# Mutating a minibinder against a *Lacipirellula parvula* protein

A leucine sits on a short helical turn between two prolines, offering a hydrophobic side chain in a stretch that also carries glutamate and arginine. It belongs to the target of this study, a carboxypeptidase regulatory-like domain-containing protein from *Lacipirellula parvula*. The sequence used may represent only one domain.

Target sequence: MLEALAAADGIMQQVSQRLRLAHLLILSSALAGCGPAGPTKYPVQGQVTFKGEPIVKGTMTLIPDSPAGRTATAPIADGKYSAELTEGSWTVNVQAVRETGPVIPALGEAPREQFIPAKYNRESTLKISVPSDEPEHNFALEP

Starting design, a helical minibinder of 82 residues: MSEEELKFITEILKFFLRELALAESYEEVKRILDRAVRVARKNFSKEQRRMFLKLFRKQFGDVDDEELLEMMQEMMREIMKD

Folding the sequences together gives this model.
């Protein structure tokens, strides 16, 4: 029991770093208000599975490799996603949550966890390049 | 404190730590902490609340995020209110 808490050491440090980075990204995006016709955006869509099963609910974050671009997000629903991306190379981060046990009576809900390995989010090398001739960009994720 | 009580407190603590690990904004962190206050006040004796906070505080370690620290301090005060 206490070992599991020790393995969780630094969670709040990770949360702090994530929230600070999110704040910085939000501030930089606030300056890209409405202007003349923006750069061409290309639709991107596809399917995402984990261990062969569609990801029922998750989030795809698309980070441009160019420092001039803006991060995009798209929900993953029933294994499917769609987004609109400007021209260039994009790194794809996938996150999803699932319930990990029975309902905890004091809480009235089940515990949940993010179950997508780090190699598909904070350490991701998944890429989408646009424009593309591919009709879909599919990701079959493994443990 | 009994082993069963510690297990219960730890189970609740782990739940909220996992929710915090998924939070994407300070507002979401605030909502999660407010819920932790309500759950702890409803389900824990004062002794159990002290243990819960002792274990929760360890998770902050050397955090230097002033806003998170302020939220944590507020949660701790609210949990220990009569």
């Amino acid at each position: 029991m206490l070992e599991a808490l020790a393995a969780a050491d630094g969670i709040m440090q990770q949360v702090s770093q994530r929230l600070r980075l999110a704040h910085l990204l939000i501030l930089s995006s606030a300056l890209a208000g409405c202007g003349p016709a923006g750069p061409t955006k290309y639709p991107v869509q596809g399917q995402v599975t984990f261990k062969g099963e569609p990801i029922v609910k998750g989030t795809m974050t698309l980070i441009p490799d160019s420092p001039a671009g803006r991060t995009a997000t798209a929900p993953i629903a029933d294994g499917k996603y769609s987004a609109e991306l400007t021209e260039g190379s994009w790194t794809v981060n996938v996150q999803a949550v699932r319930e990990t046990g029975p309902v905890i009576p004091a809480l009235g809900e089940a515990p949940r966890e993010q179950f997508i390995p780090a190699k598909y989010n904070r350490e991701s090398t998944l890429k989408i390049s646009v424009p593309s001739d591919e009709p879909e960009h599919n990701f079959a994720l493994e443990p | 404190m009994s082993e069963e009580e510690l297990k219960f407190i730890t189970e609740i603590l782990k739940f909220f730590l996992r929710e915090l690990a998924l939070a994407e904004s300070y507002e979401e962190v605030k909502r999660i902490l407010d819920r932790a206050v309500r759950v702890a006040r409803k389900n824990f004796s004062k002794e159990q609340r002290r243990m819960f906070l002792k274990l929760f505080r360890k998770q902050f370690g050397d955090v230097d995020d002033e806003e998170l620290l302020e939220m944590m301090q507020e949660m701790m005060r609210e949990i220990m209110k009569d």

All structures and changes in binding described here come from computation, not experiment. Mutations are always in the binder, and each mutant is compared with the baseline, the best design up to that point. The starting design has no reliably modelled position on the target, so its contacts cannot be assigned.

## Leucine 22 to histidine and serine 25 to glycine

This pair is computed to be unfavorable. It puts a polar ring at the end of helix 1 and makes the following loop more flexible. Neither design docks convincingly, so contacts cannot explain the decline.

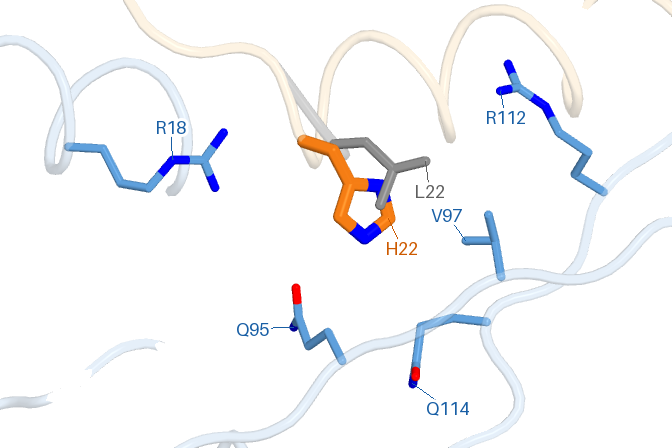
Leucine 22 to histidine near target Arg18, Gln95 and Val97, with the old side chain gray, the new one orange and target residues blue. In every panel, a dashed line is a polar contact in that particular model; some don't hold up in repeat predictions, and the text doesn't count them.

## Arginine 18 to lysine and leucine 20 to tyrosine

Predicted affinity is essentially unchanged. Within helix 1, position 18 keeps its positive charge and position 20 becomes aromatic. The binding mode stays uncertain, and the baseline is retained.

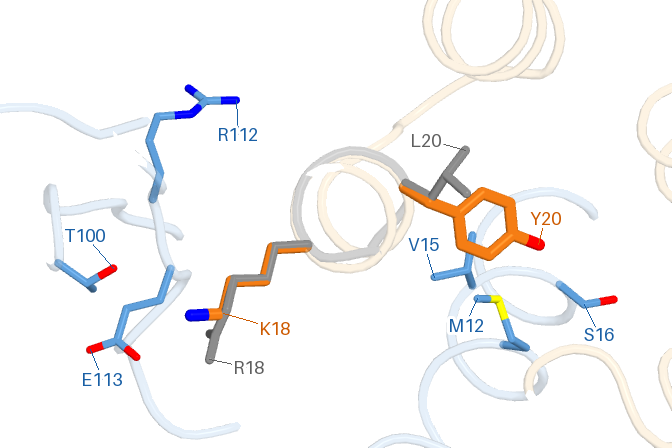
Arginine 18 to lysine and leucine 20 to tyrosine, with target Met12, Val15, Arg112 and Glu113.

## Isoleucine 12 to arginine and alanine 23 to tyrosine

These mutations are expected to hurt. A charge replaces a hydrophobic side chain in helix 1 and a large ring enters the loop, but no dependable complex shows which matters.

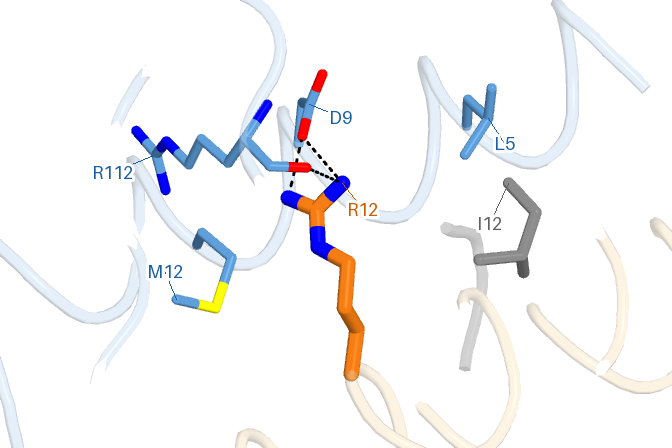
Isoleucine 12 to arginine near target Leu5, Asp9 and Met12, with the old binder superposed on the new pose.

## Phenylalanine 15 to asparagine and serine 25 to glutamine

The mutant is inferior by the score. Asparagine offers less nonpolar surface than phenylalanine and suits a helix less well. Either could be costly, although the placement is unresolved and the loop changes too.

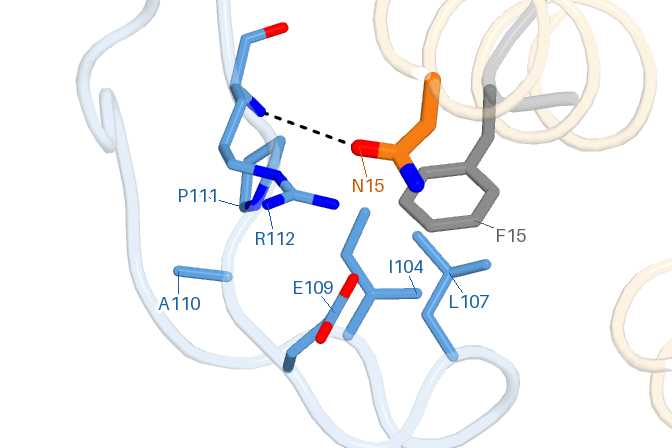
Phenylalanine 15 to asparagine, with target Leu107, Glu109 and Arg112.

## Lysine 14 to arginine and alanine 21 to proline

The predicted effect is neutral, and the baseline stays. Arginine conserves the charge, while proline would normally disturb helix 1. Since neither design has a trustworthy pose, this says little about tolerance for proline at an interface.

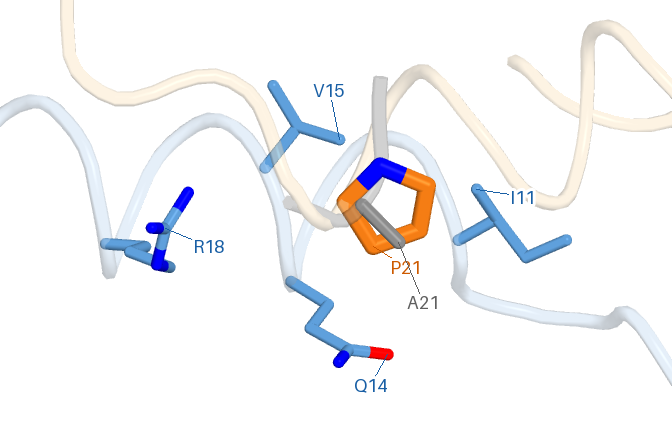
Alanine 21 to proline, with target Ile11, Gln14, Val15 and Arg18.

## Phenylalanine 16 to leucine and valine 39 to tryptophan

Predicted affinity is lower. A side chain shrinks in helix 1 while another grows considerably in helix 2. This might disturb the binder's own packing, but there are no credible target contacts to consult.

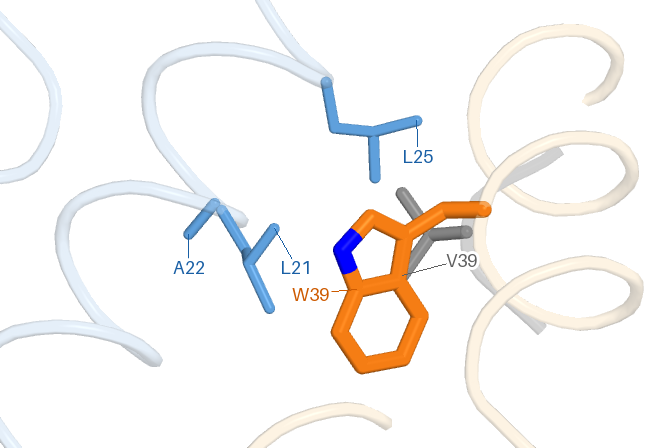
Valine 39 to tryptophan near target Leu21, Ala22 and Leu25, with the old binder superposed on the new pose.

## Serine 25 to valine and arginine 35 to phenylalanine

The predicted effect is negative. Both the loop and helix 2 become more hydrophobic, yet the binder still finds no definite site.

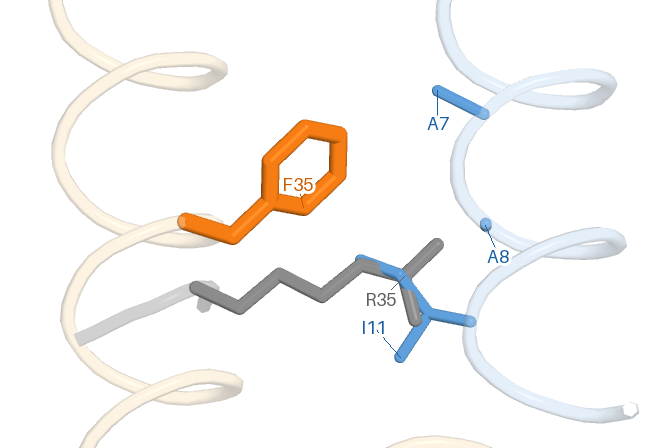
Arginine 35 to phenylalanine near target Ala7, Ala8 and Ile11, with the old binder superposed on the new pose.

## Lysine 7 to glutamine and glutamate 19 to arginine

Together these are computed to be unfavorable. Helix 1 loses a positive charge at one position and reverses a negative charge at another. The docking is too uncertain to identify a cause.

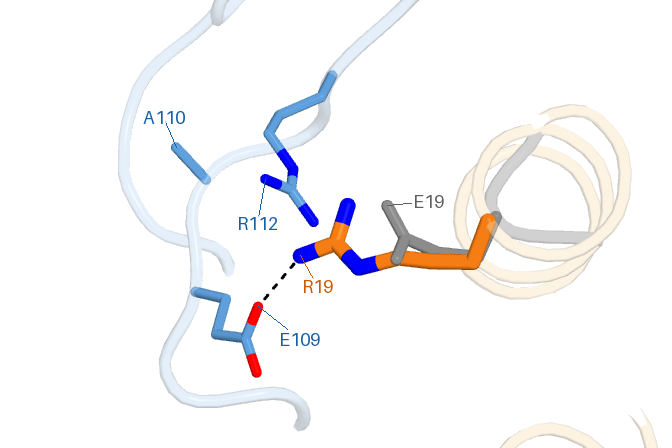
Glutamate 19 to arginine, with target Glu109, Ala110 and Arg112.

## Phenylalanine 15 to leucine and alanine 21 to leucine

This double mutation is expected to hurt. Leucine suits helices, but here it removes a ring at one position and adds bulk at the other, without settling the pose.

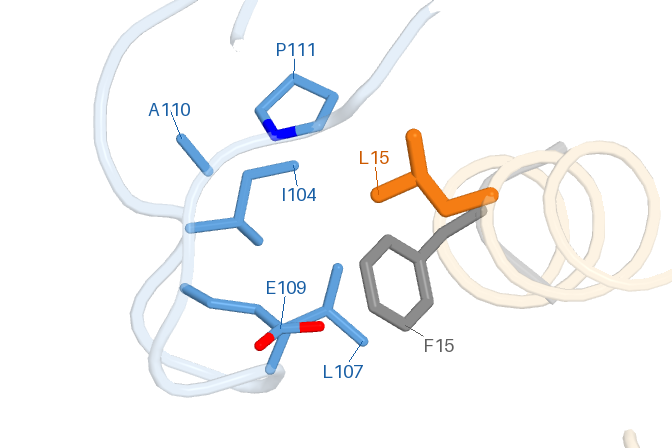
Phenylalanine 15 to leucine, with target Ile104, Leu107 and Glu109.

## Phenylalanine 16 to tyrosine

Predicted affinity falls with this single mutation in helix 1. The only addition is a hydroxyl, which can be costly to bury without a partner, though no reliable structure confirms that explanation.

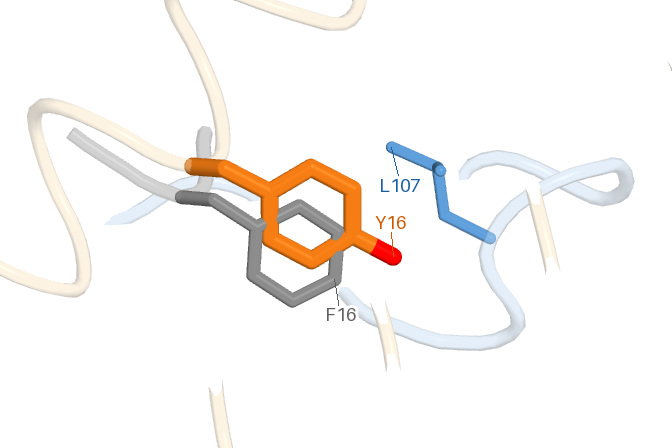
Phenylalanine 16 to tyrosine, with target Leu107.

## Isoleucine 12 to tyrosine and alanine 23 to tryptophan

The pair is inferior by the score. Large aromatics in helix 1 and the loop leave the binding mode undefined and the loss unexplained. The starting design remains the baseline.

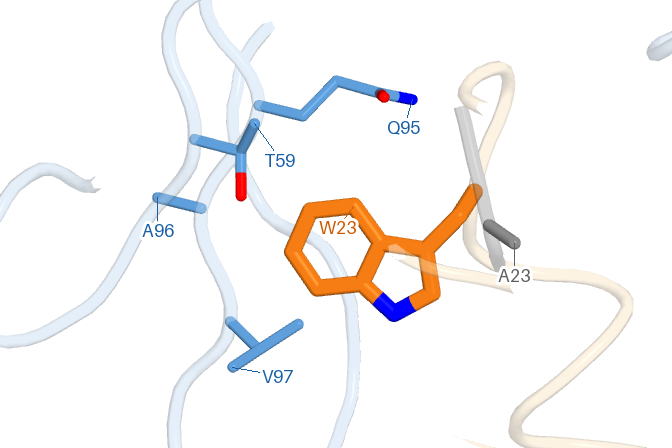
Alanine 23 to tryptophan near target Thr59, Gln95 and Val97, with the old binder superposed on the new pose.

## Glutamate 11 to glutamine and glutamate 24 to serine

Predicted affinity is much higher, and this mutant becomes the baseline. A well-defined complex now appears. In helix 1, Gln11 rests against target Ile104, while Ser24 in the loop grazes target Leu19 and Thr73.

Each mutation removes a negative charge near uncharged target residues. A plausible inference is that the glutamates were costly to strip of water, whereas neutral polar groups fit more easily. Their separate contributions are unknown.

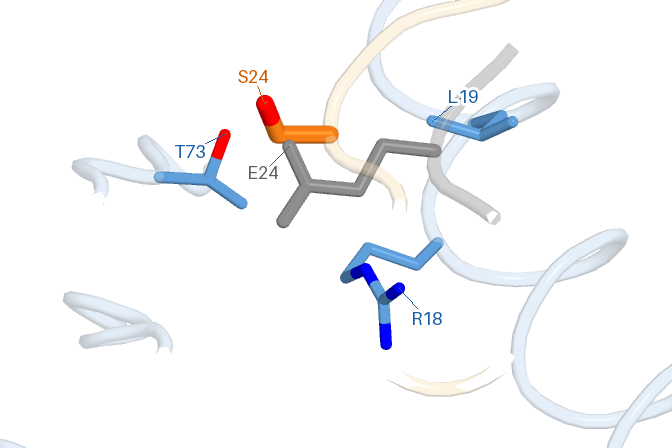
Glutamate 24 to serine, with target Arg18, Leu19 and Thr73.

## Phenylalanine 15 to leucine and alanine 23 to glutamate

The predicted effect is strongly negative. In the baseline, Phe15 in helix 1 lies against target Leu107, Glu109 and Arg112, and the backbone of loop residue Ala23 hydrogen-bonds to target Arg18. The mutant can no longer be placed with confidence. Leucine may cover the ring's site poorly, or glutamate may be unwelcome beside the position that just shed a charge.

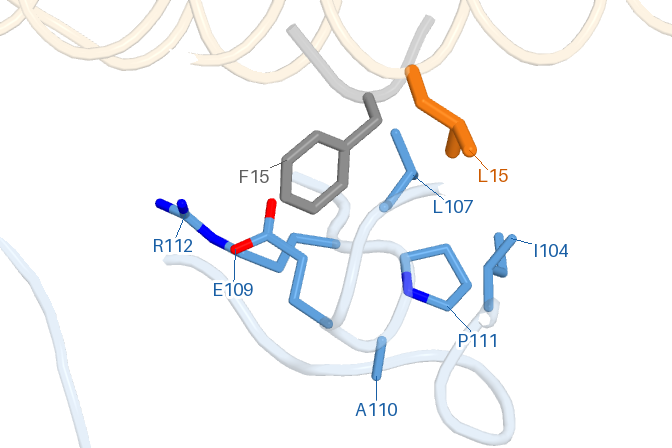
Phenylalanine 15 to leucine, with target Leu107, Glu109, Pro111 and Arg112.

## Lysine 14 to leucine and serine 25 to asparagine

The combination is computed to be unfavorable. Lys14 in helix 1 forms a salt bridge with target Glu113, whereas leucine contacts target Ala4 and Leu5. Asn25, like the serine, only brushes target Leu19.

Binder Leu17 gains contact with target Met12, but binder Phe15 leaves target Arg112. The salt bridges from binder Arg18 to target Glu113 and binder Glu19 to target Lys57 also disappear. The helix seems to trade a charged network for hydrophobic contacts that do not compensate.

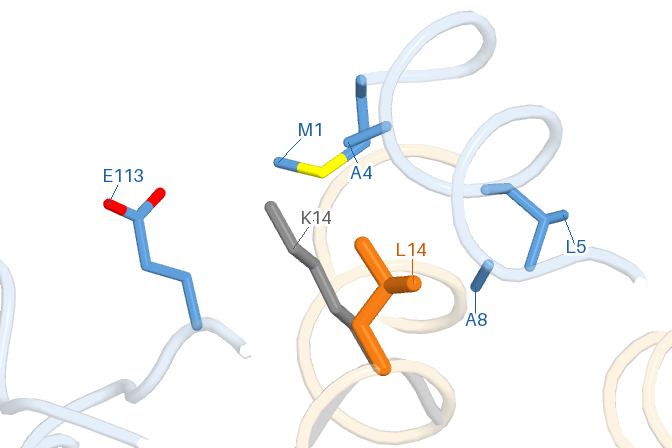
Lysine 14 to leucine, with target Ala4, Leu5 and Glu113.

## Alanine 21 to tyrosine

This mutation is expected to help greatly, and it is carried forward. Near the end of helix 1, alanine contributes only a backbone hydrogen bond to target Arg18. Tyrosine keeps that bond, nestles against target Ile11, Gln95 and Gln114, and hydrogen-bonds to Gln114. Binder Tyr26 loses its hydrogen bond to the backbone of target Arg20.

The gain belongs to this mutation alone. Tyrosine probably fills space between the target's helix and strands, with a ring suited to the isoleucine and a hydroxyl suited to the glutamines.

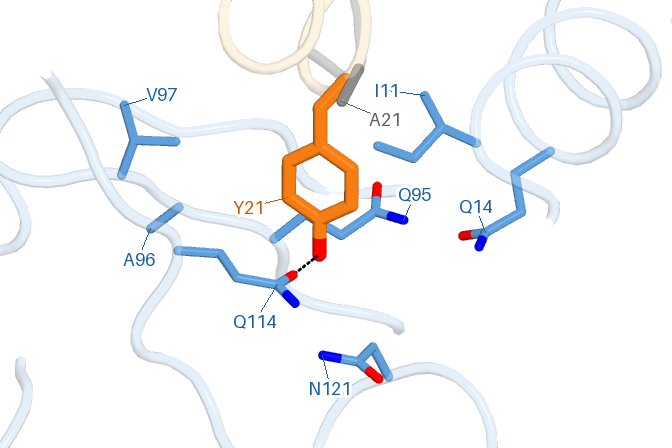
Alanine 21 to tyrosine, with target Ile11, Gln95 and Gln114.

## Lysine 14 to glutamate and phenylalanine 15 to alanine

The mutant is far inferior by the score. Glu14 touches target Ala4 in place of the salt bridge to target Glu113. Ala15 still reaches target Leu107, but not Glu109 or Arg112.

Binder Arg18 and Glu19 lose their bridges to target Glu113 and Lys57, respectively, and Glu19 ends up near the like-charged target Glu109. Reduced packing and poorer charge matching probably both contribute.

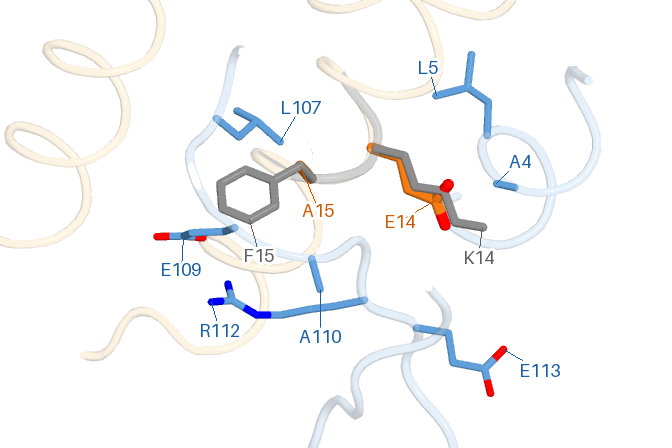
Lysine 14 to glutamate and phenylalanine 15 to alanine, with target Ala4, Leu107, Glu109 and Glu113.

## Phenylalanine 15 to arginine and leucine 68 to aspartate

Predicted affinity is much lower. Arg15 keeps the ring's neighbors and, on the target, adds contact with Pro111, a salt bridge to Glu109 and a hydrogen bond to the Ala110 backbone. However, it also brings its charge close to target Arg112. In helix 4, Leu68 leans on target Ser16, whereas aspartate touches and hydrogen-bonds to target His23.

Binder Glu19 loses its bridges to target Lys57 and Arg112 and approaches target Glu109, while binder Tyr26 parts from target Leu19. The new polar contacts apparently cannot repay these disruptions, though neither mutation can be blamed alone.

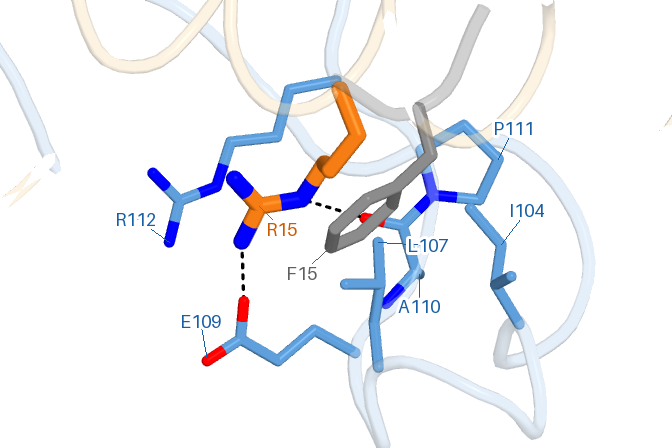
Phenylalanine 15 to arginine, with target Leu107, Glu109, Ala110 and Arg112.

## Phenylalanine 60 to isoleucine

The predicted effect is negative. Both side chains reach target Met12 from helix 3. With isoleucine, however, binder Leu20 loses contact with that methionine, and binder Val63 with both it and target Gln13. The larger ring seems to support a hydrophobic cluster that a smaller, branched residue cannot maintain.

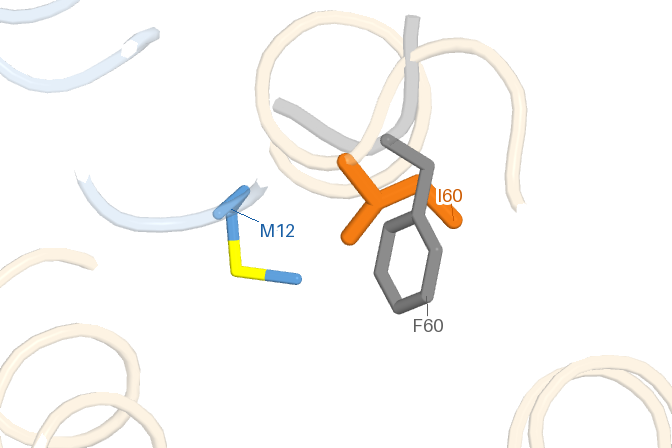
Phenylalanine 60 to isoleucine, with target Met12.

## Arginine 18 to glutamine and leucine 22 to isoleucine

This pair in helix 1 is computed to be favorable and is kept. Binder Arg18 lies along target Val97, Arg112 and Glu113, forming a salt bridge with the last. Glutamine instead contacts target Arg112 and hydrogen-bonds to target Gln114. Ile22 retains leucine's contacts with target Lys57, Gly58, Gln95 and Val97 and adds packing against Thr59 and Ala96, although the backbone hydrogen bond to Thr59 is lost.

Binder Tyr21 now hydrogen-bonds to target Gln95, and binder Ser24 to target Thr59 and Thr73. Binder Lys14 gives up its bridge to target Glu113, and binder Asp65 its packing against target Arg20. A closer fit to the strands, perhaps with less repulsion from target Arg112, may outweigh these losses, but the mutations share the credit.

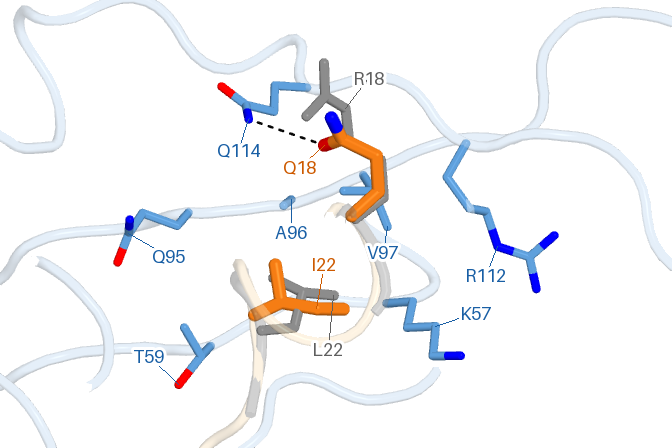
Arginine 18 to glutamine and leucine 22 to isoleucine, with target Thr59, Ala96, Arg112 and Gln114.

## The resulting design

The last mutant is the best overall, with a confidently modelled interface and far higher predicted affinity than the start. It combines glutamate 11 to glutamine, arginine 18 to glutamine, alanine 21 to tyrosine, leucine 22 to isoleucine and glutamate 24 to serine.

Final sequence: MSEEELKFITQILKFFLQELYIASSYEEVKRILDRAVRVARKNFSKEQRRMFLKLFRKQFGDVDDEELLEMMQEMMREIMKD

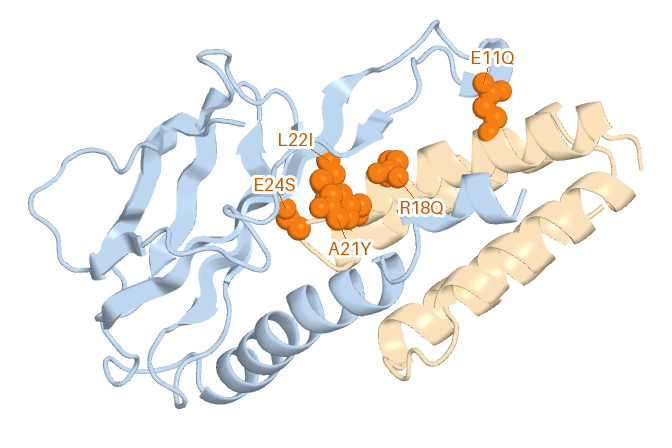
The final complex, with the target pale blue, the binder pale orange and side chains that differ from the start as orange spheres.

## What the target asks of a binder

The predictions favor an interface carried by helix 1 and the loop after it. The clearest single gain is tyrosine at binder position 21, between target Ile11, Gln95 and Gln114. Phenylalanine is preferred to isoleucine at position 60, beside target Met12. It also appears preferable at position 15, against target Leu107, although every replacement there accompanies another mutation. Binder Ile12, Phe16 and Val39 surround the same leucine.

Paired mutations support neutral polar side chains at binder positions 11, 18 and 24, and isoleucine at position 22 against the strands. Charge appears useful where it is well matched: binder Glu19 pairs with target Lys57 and Arg112, binder Arg35 with target Glu109, and binder Asp64 with target Arg20. Salt bridges to target Glu113 seem dispensable when other contacts improve.

The predictions argue against shrinking the rings at binder positions 15 and 60, adding a hydroxyl at 16, or keeping glutamates at both 11 and 24. They also discourage gaining a local contact at the cost of the salt bridges made by binder Glu19.